# Tuning a helical minibinder against a terpene synthase

A tryptophan near the N terminus, flanked by arginines, stood out at this site on a terpene synthase from Streptosporangiales. The starting binder, 69 residues long, laid two helices against it and the neighboring helical surface. All structures and outcomes here were computed, so they are forecasts of binding rather than measurements.

Target sequence: MSRSPPRWRRTPGRREPARTGSGSPAATSDGEPGEAYALGRTCALAAECGRDLRRCAQMYGVLFPPAAFDAALYNTLTLGTAFSAPWATADRLKVVNRASLWVLAVDRLVDHTATTREQVNRLTRECLSVAEGAVPRSAVTRFLADLRDERATVKEFDGLRWLWRDQLTRMLAGMAQAWVWRDTHAGPTLDRYLDNADSRGSCFVDLSHWIYTGDDWTKAHLNNYAPSAGMHSAICICSVTWRRIGET

Starting binder: MTEFERLKEELKELMDEYFAEMAEYEKEIRSSSDDDEKEEIKAEAQEYTLQFLLELHRLTLKIEEVKKR

Structure prediction before any mutation:
């Protein structure tokens, strides 16, 4: 069970917090608020995002049983989103948080609920069909259709629909591959596991966010999209892992 | 390699390390038959996740600063 500590936990000089330091409660005397104020604002942003996300989950309640989607999961997702984009408004972040919540629902259907490969394949086909415009016939596809329709209000979406669909396909394929590995008990090597992770093979969550917000997405799409996972996809994947641990 | 490209590689490395560690936590939880032990492992994983989110935050600020150039 020997594990090397992550290199970011081994940062020199952070071994012990100051226990009896001269930390003043009021570190700054005037002018711009200090770091504590900025962190507090970011926490308030996360809380506002959490209220919206809980309301969203209630709209599709069959997908989000409280035992599997508890407060820790919602907090982890919304804190991650807010701390990765503290300059954003809650209205802007709800788009990415809701896309992430949908991904969590799909992951649970594959990871926890599906008992046959045909169930996984059918879920995949239904989701991709809806992404192409089909009428949804289930709670999970109705949620996806709502995500689709949100992006369709942006005039650039017609030109980006193929990429949005491609990234969705990659994500669903990764989930299906993970199901096969679990079902056959033939666990992947670390390299294969990492290659299958949503963050490298799919930027679905980040693309969903960028299409809707228009946050310099043209530049990010053309120059920076393909080589790496975006920050929001990373946060969504963190939340997937946390949900899986919670239901173990 | 540009500073922006290096920061994106740093992000990939940070994510890869997190996923590997969380996979190990999941294995430990699944192999435990003791509920108290499971809760201790989950608490450790939660603390690790909070530290990861702080590092992700710091990296996000660096990436955003470089994008403004």
């Amino acid at each position: 069970m020997s594990r090397s500590p992550p290199r970011w936990r081994r940062t020199p000089g952070r071994r012990e917090p100051a226990r009896t330091g001269s930390g003043s409660p009021a570190a700054t005397s005037d002018g711009e608020p200090g770091e504590a104020y900025a962190l507090g604002r970011t926490c308030a942003l996360a809380a506002e995002c959490g209220r919206d996300l809980r309301r969203c989950a209630q709209m599709y309640g069959v997908l989000f049983p409280p035992a599997a989607f508890d407060a820790a999961l919602y907090n982890t997702l919304t804190l991650g989103t807010a701390f990765s984009a503290p300059w954003a408004t809650a209205d802007r972040l709800k788009v990415v948080n809701r896309a992430s919540l949908w991904v969590l629902a799909v992951d649970r259907l594959v990871d926890h609920t599906a008992t046959t490969r045909e169930q996984v394949n059918r879920l995949t086909r239904e989701c991709l069909s809806v992404a192409e415009g089909a009428v949804p016939r289930s709670a999970v596809t109705r949620f996806l259709a709502d995500l689709r329709d949100e992006r369709a209000t942006v005039k650039e979406f017609d030109g980006l629909r193929w990429l949005w669909r491609d990234q969705l396909t990659r994500m669903l394929a990764g989930m299906a591959q993970a199901w096969v590995w679990r079902d056959t008990h033939a666990g992947p090597t670390l390299d294969r596991y990492l290659d299958n992770a949503d963050s490298r093979g799919s930027c679905f969550v980040d693309l969903s966010h960028w299409i809707y917000t228009g946050d310099d997405w043209t530049k990010a799409h053309l120059n920076n999209y393909a080589p790496s996972a975006g920050m929001h996809s990373a946060i969504c994947i963190c939340s997937v892992t946390w949900r899986r641990i919670g239901e173990t | 390699m540009t500073e922006f490209e290096r920061l994106k590689e740093e992000l990939k490395e940070l994510m890869d390390e997190y996923f590997a560690e969380m996979a190990e936590y999941e294995k430990e939880i699944r192999s435990s038959s003791d509920d108290d032990e499971k809760e201790e492992i989950k608490a450790e994983a939660q603390e690790y996740t909070l530290q990861f989110l702080l590092e992700l935050h710091r990296l996000t600020l660096k990436i955003e600063e470089v994008k403004k150039r």

Each round made substitutions in the binder and compared the result with the parent sequence, the best design up to that point.

## Round 1: R30S

Arg30, in the binder's first helix, rested against the target's Thr248. Due to R30S, the predicted interaction was undermined. The variant had no reliable placement on the target; serine was probably too short to replace arginine's reach.

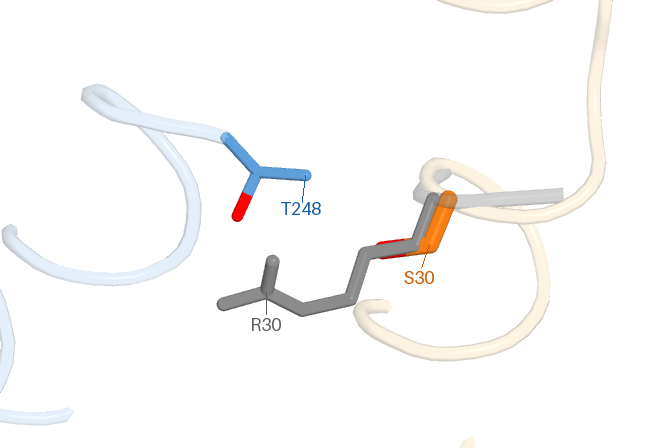
R30S near target Thr248, overlaid on the parent's pose, with the old side chain gray, the new one orange and target residues blue. Only one of the repeated predictions is pictured each time, with dashes for its possible hydrogen bonds; the text counts only contacts that most of the models share.

## Round 2: L11M + K38Q

Binder Leu11, in helix 1, lay against target Met231, while Lys38 in helix 2 just grazed Thr248. With both substitutions present, the binder's hold was expected to loosen. No dependable binding mode emerged, and the cost could not be assigned to either change.

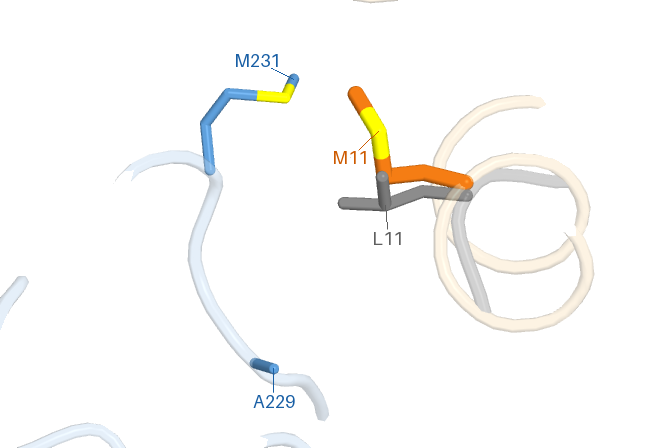
L11M near target Ala229 and Met231, overlaid on the parent's pose.

## Round 3: L14Y

Leu14 of helix 1 touched the target's Trp8. Predicted affinity after L14Y was reduced. The complex was too uncertain to read, but a rigid phenol ring may have been too bulky beside the indole.

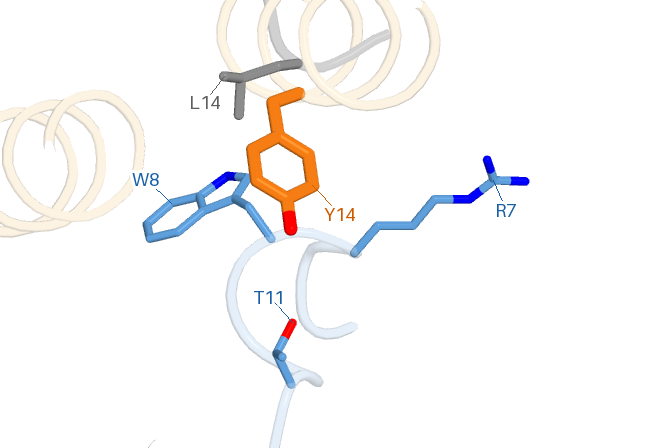
L14Y with target Arg7, Trp8 and Thr11.

## Round 4: L61K

Leu61, late in helix 2, only brushed target Trp87. Due to L61K, the modelled interaction was weakened, and the binder's position became uncertain. So faint a contact hardly explained the result, though a charge may have been unwelcome beside this nonpolar loop.

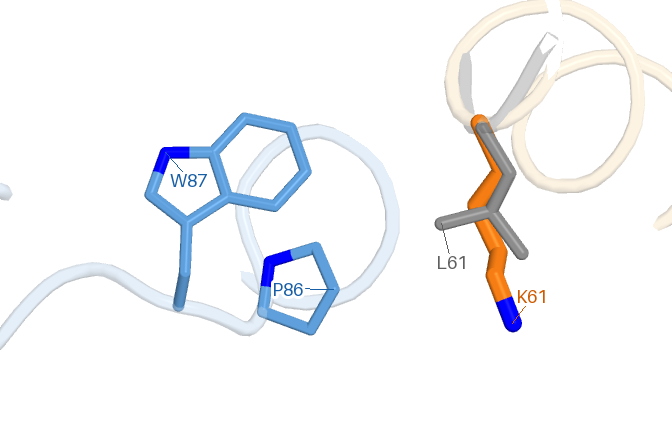
L61K near target Pro86 and Trp87, overlaid on the parent's pose.

## Round 5: R30E

R30E reversed the charge of the binder arginine lying against target Thr248. With glutamate there, the hold was predicted to slacken, and no trustworthy complex formed. Serine and glutamate both lack arginine's length and positive charge, so either property might have mattered.

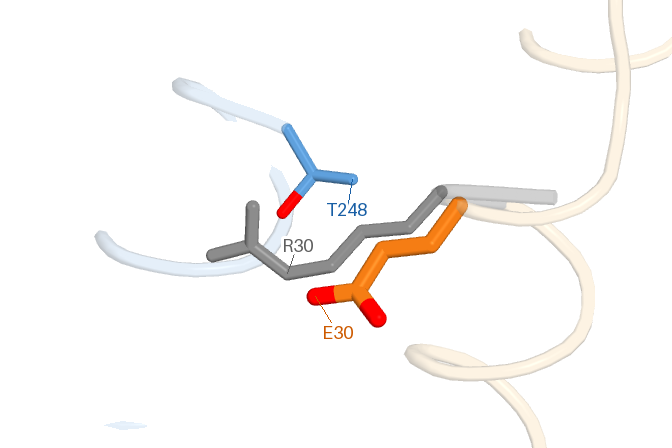
R30E with target Thr248.

## Round 6: L11Y

L11Y put an aromatic ring where the binder's leucine met target Met231. Computed affinity fell, leaving no convincing arrangement to inspect. Together with the earlier methionine variant, this suggested a spot suited to leucine's compact shape, although only tyrosine was tested alone.

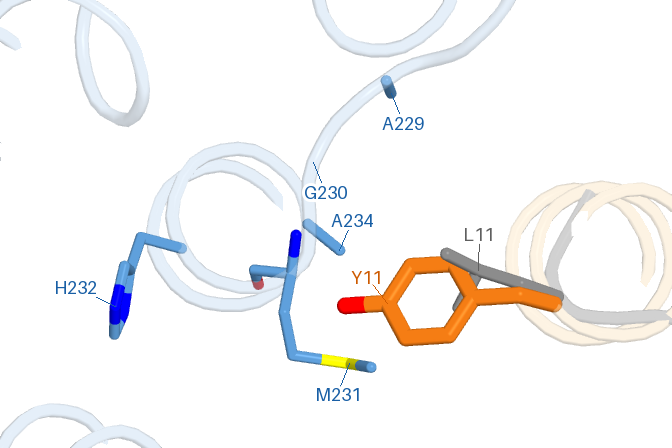
L11Y near target Ala229, Gly230, Met231, His232 and Ala234, overlaid on the parent's pose.

## Round 7: F52N

Phe52 in helix 2 contacted both Trp8 and Cys238 of the target. F52N eroded the predicted interaction, and the binder found no clear seat. A small polar amide probably could not fill the nonpolar space left by the ring.

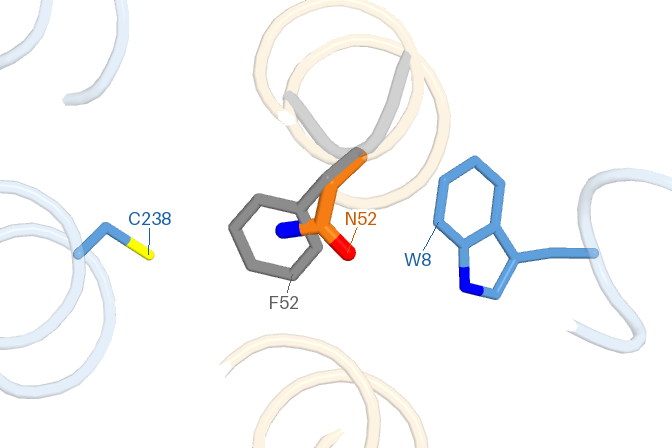
F52N near target Trp8 and Cys238, overlaid on the parent's pose.

## Round 8: Q51I

Gln51, also in helix 2, leaned on target Trp8. Provided Q51I was present, the hold was expected to tighten, and this variant became the parent sequence.

Ile51 kept the contact, plausibly offering the indole a better hydrophobic surface. The binder also shifted: its Glu21 reached target Arg7, Tyr25 hydrogen-bonded to Trp8, and Glu26 formed a salt bridge with Arg244. Binder Leu14 and Glu55 left Trp8, and Tyr48 left Arg9, so the benefit may have come from the whole rearrangement.

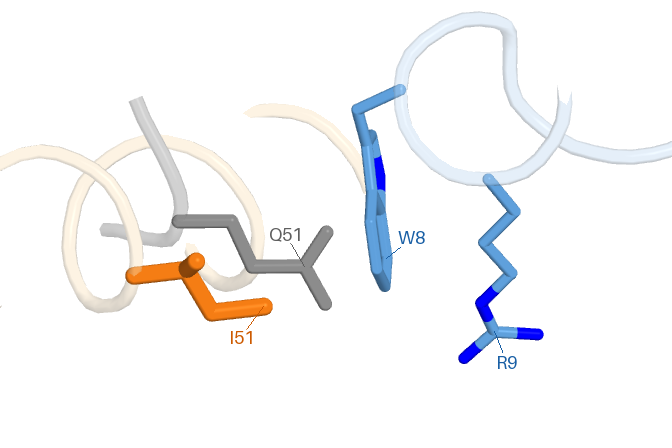
Q51I with target Trp8 and Arg9.

## Round 9: F52M + L56V

In the new parent sequence, helix 2's Phe52 just skimmed target Ile235, and Leu56 sat against Phe83 and Ser84. Predicted affinity after the pair dropped sharply, with no credible docking. Trimming neighboring hydrophobic side chains may have hollowed out this face, though their separate effects were unknown.

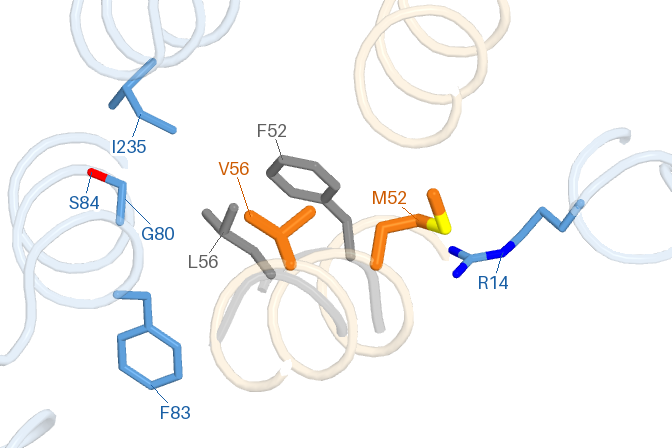
F52M + L56V near target Arg14, Gly80, Phe83, Ser84 and Ile235, overlaid on the parent's pose.

## Round 10: F19M

Phe19 of helix 1 by now made only glancing contact with target Leu194. Due to F19M, the modelled interaction was greatly reinforced, and the substitution was carried forward. Met19 nestled against target Ala234 and Cys238. Its flexible, unbranched chain could apparently follow a surface of small residues that the stiff ring had missed.

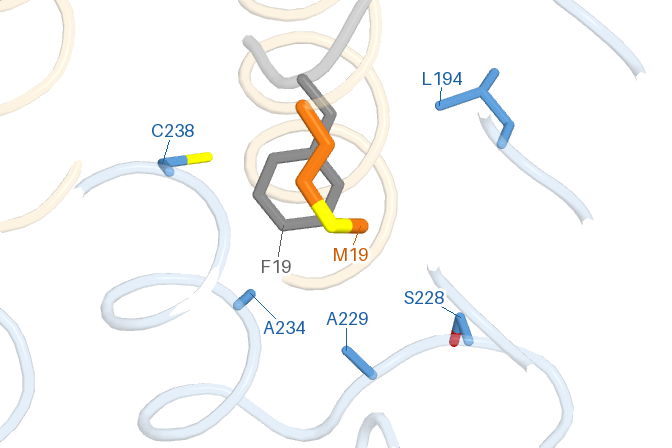
F19M with target Leu194, Ser228, Ala229, Ala234 and Cys238.

## Round 11: K38L + E47I

In helix 2, Lys38 grazed target Thr248, while Glu47 touched Trp8 and formed a salt bridge with Arg9. With both substitutions, the hold was predicted to loosen greatly.

Leu38 found no lasting partner, and Ile47 kept Trp8 but lost the bridge. The binder moved, making new contacts along helix 1 while its Met19, Ala23 and Glu26 came off target Cys238, Tyr193 and Arg244, respectively. The missing charge pair was a plausible cause, but was not tested alone.

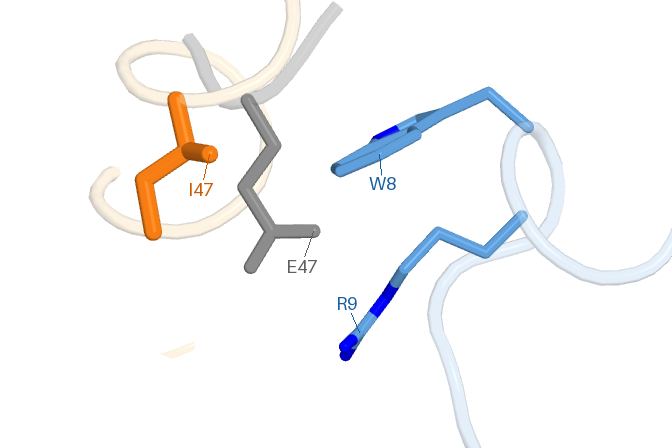
E47I with target Trp8 and Arg9.

## Round 12: L61N + E64R

Toward the end of helix 2, Leu61 covered target Pro86 and Glu64 lay along Trp87. Computed affinity after this pair was much reduced, and the binder could not be placed with any certainty. As in round 4, a polar replacement for Leu61 accompanied a loss, though the charge reversal at position 64 could equally have contributed.

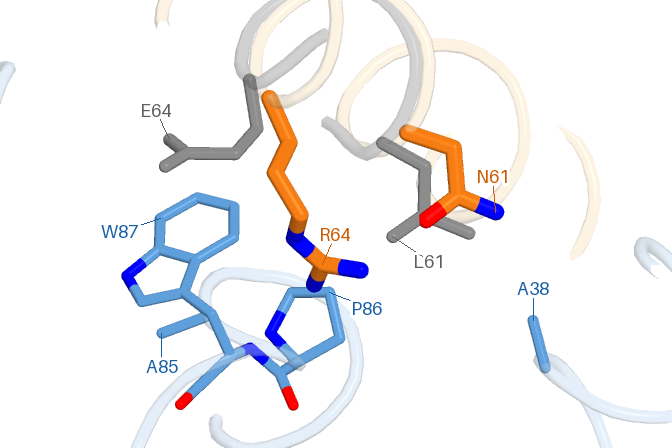
L61N + E64R near target Ala38, Ala85, Pro86 and Trp87, overlaid on the parent's pose.

## Round 13: M15E

Met15 in helix 1 fitted against target Ala234 and Ile235. Due to M15E, the predicted interaction was severely undermined.

Glu15 retained only Ala234, and the binder lost its Leu11–Met231, Met19–Cys238 and Glu26–Arg244 pairings. Binder Met19 reached target Ile237 and Lys12 bridged to Asp198, but binder Asp16 came close to that same negative charge. The likely problem was the cost of stripping water from a carboxylate on a hydrophobic patch.

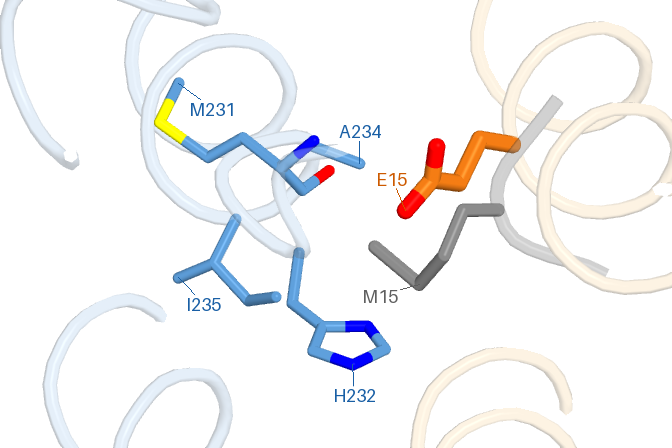
M15E with target Met231, His232, Ala234 and Ile235.

## Round 14: E17D + I51V

Glu17 of helix 1 had no persistent partner at this stage, and Ile51 rested on target Trp8. Provided both side chains were shortened, the hold was expected to tighten, and the variant became the parent sequence.

Asp17 formed a salt bridge with target Arg14, while Val51 stayed on Trp8. The new charge pair offered a reasonable explanation, but valine might also have fitted better.

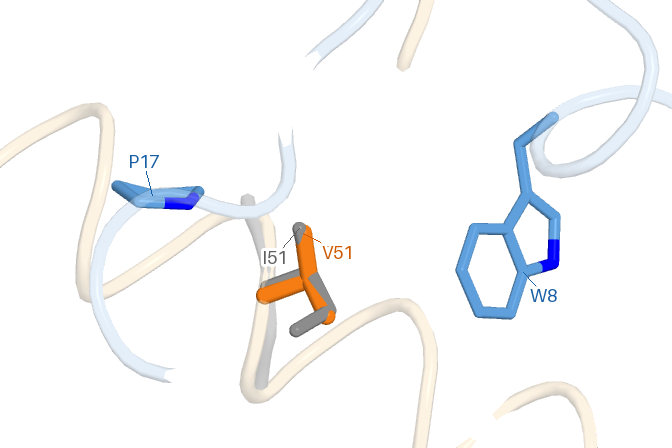
I51V with target Trp8 and Pro17.

## Round 15: H57R

His57 of helix 2 was surrounded by target Ala38, Leu39, Thr42, Phe83 and Pro86, and hydrogen-bonded to Thr42. Predicted affinity after H57R was lower.

Arg57 preserved most of these contacts and added a hydrogen bond to the Ala38 backbone. Binder Glu37 gained target Arg3 and Leu61 gained Trp87, while Met19 lost Cys238. The contacts did not clearly explain the decline; perhaps a compact ring suited this largely nonpolar niche better than a long, charged chain.

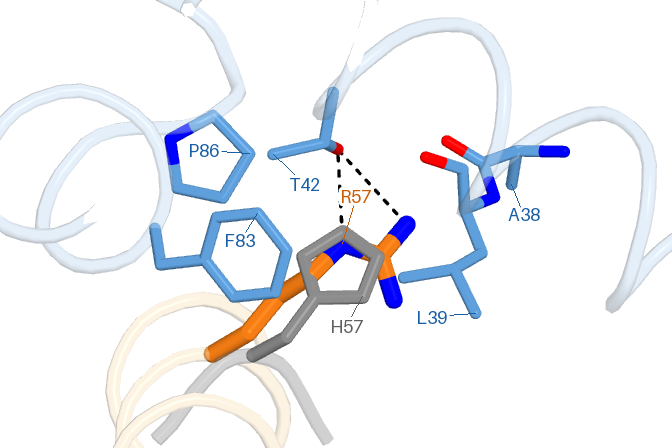
H57R with target Ala38, Leu39, Thr42, Phe83 and Pro86.

## Round 16: A23K + H57R

Ala23 of helix 1 sat against target Tyr193, and His57 occupied its niche by Thr42 and Phe83. Due to these two substitutions, the modelled interaction was badly weakened, with no reliable complex. The drop exceeded that for H57R alone, suggesting that lysine added a burden, at least in this combination.

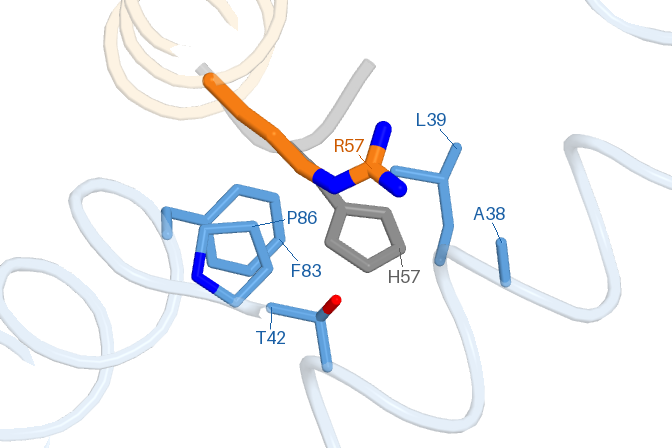
H57R with target Ala38, Leu39, Thr42, Phe83 and Pro86.

## Round 17: A23K + T60K

The alanine facing target Tyr193 was now changed alongside Thr60 of helix 2, which hydrogen-bonded to the Phe83 backbone and touched Ser84 and Trp87. With both lysines present, the hold was predicted to loosen.

They kept the Tyr193, Ser84 and Trp87 contacts, but the hydrogen bond disappeared. The binder shifted, its Leu11 leaving target Met231 and its Glu26 and Arg30 drawing away from Arg244. Longer side chains may have nudged it out of position, though neither could be singled out.

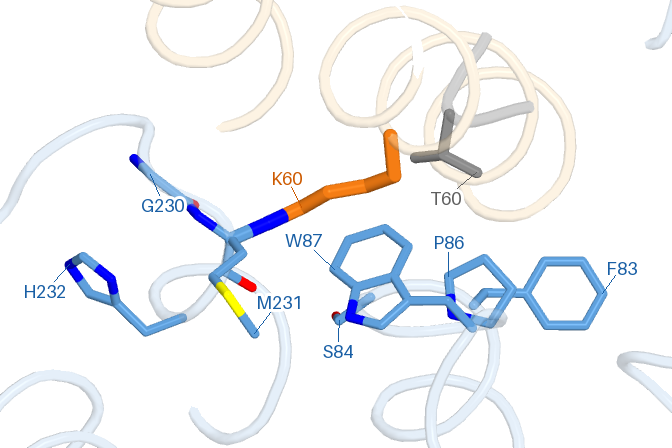
T60K with target Phe83, Ser84, Pro86, Trp87, Gly230, Met231 and His232.

## Round 18: M15E

M15E was tried in the current parent sequence, where Met15 touched target Met231 and Ala234. Computed affinity was greatly reduced.

Glu15 again held only Ala234. Binder Met19 slid from target Ala234 and Cys238 to Leu194, and Thr60 lost its backbone hydrogen bond. A similar result in both backgrounds strengthened the inference that this patch disfavored a negative charge.

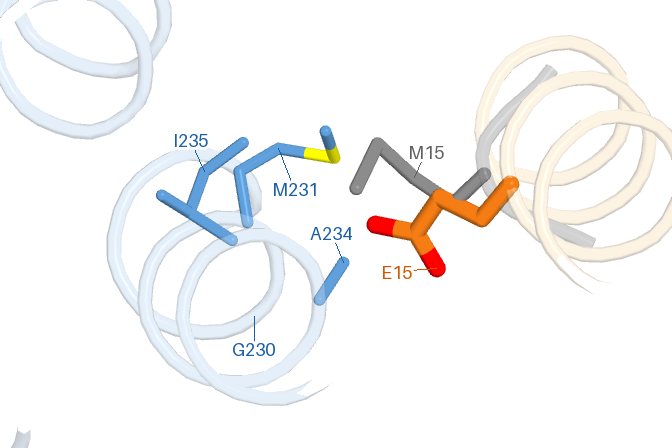
M15E with target Gly230, Met231, Ala234 and Ile235.

## What the target wanted from a binder

The best design came from round 14 and carried E17D + F19M + Q51V relative to the start. It was predicted to bind far better than the starting binder, with a confidently modelled interface.

Final binder: MTEFERLKEELKELMDDYMAEMAEYEKEIRSSSDDDEKEEIKAEAQEYTLVFLLELHRLTLKIEEVKKR

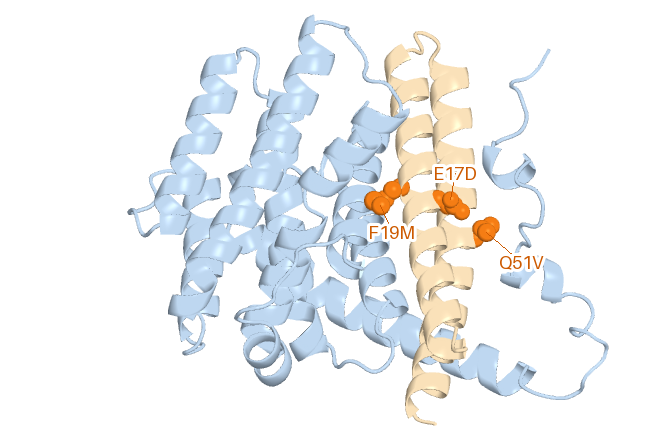
The final complex, with the target pale blue, the binder pale orange and side chains that differ from the start shown as orange spheres.

The predictions favored hydrophobic side chains of the right shape along the target helix spanning Met231 to Cys238: binder Leu11, Met15 and especially the flexible Met19. Target Trp8 was best served by a branched aliphatic residue at binder position 51. Around target Phe83, Pro86 and Trp87, the preferred designs kept Leu56, Leu61 and the compact hydrogen-bonding residues His57 and Thr60.

Acidic binder residues complemented the surrounding target arginines: Asp17 with Arg14, Glu47 with Arg9, Glu21 and Glu24 with Arg7, and Glu26 with Arg244, although no round isolated the value of one bridge. Binder Arg30, finally paired with target Asp111, was preferred to serine or glutamate.

The predictions argued against tyrosine at binder positions 11 and 14, asparagine in place of Phe52, and charge at nonpolar sites, as with Arg57, Lys61 and above all Glu15. Lysines at positions 23 and 60 also looked unfavorable, though they were tested only in combinations.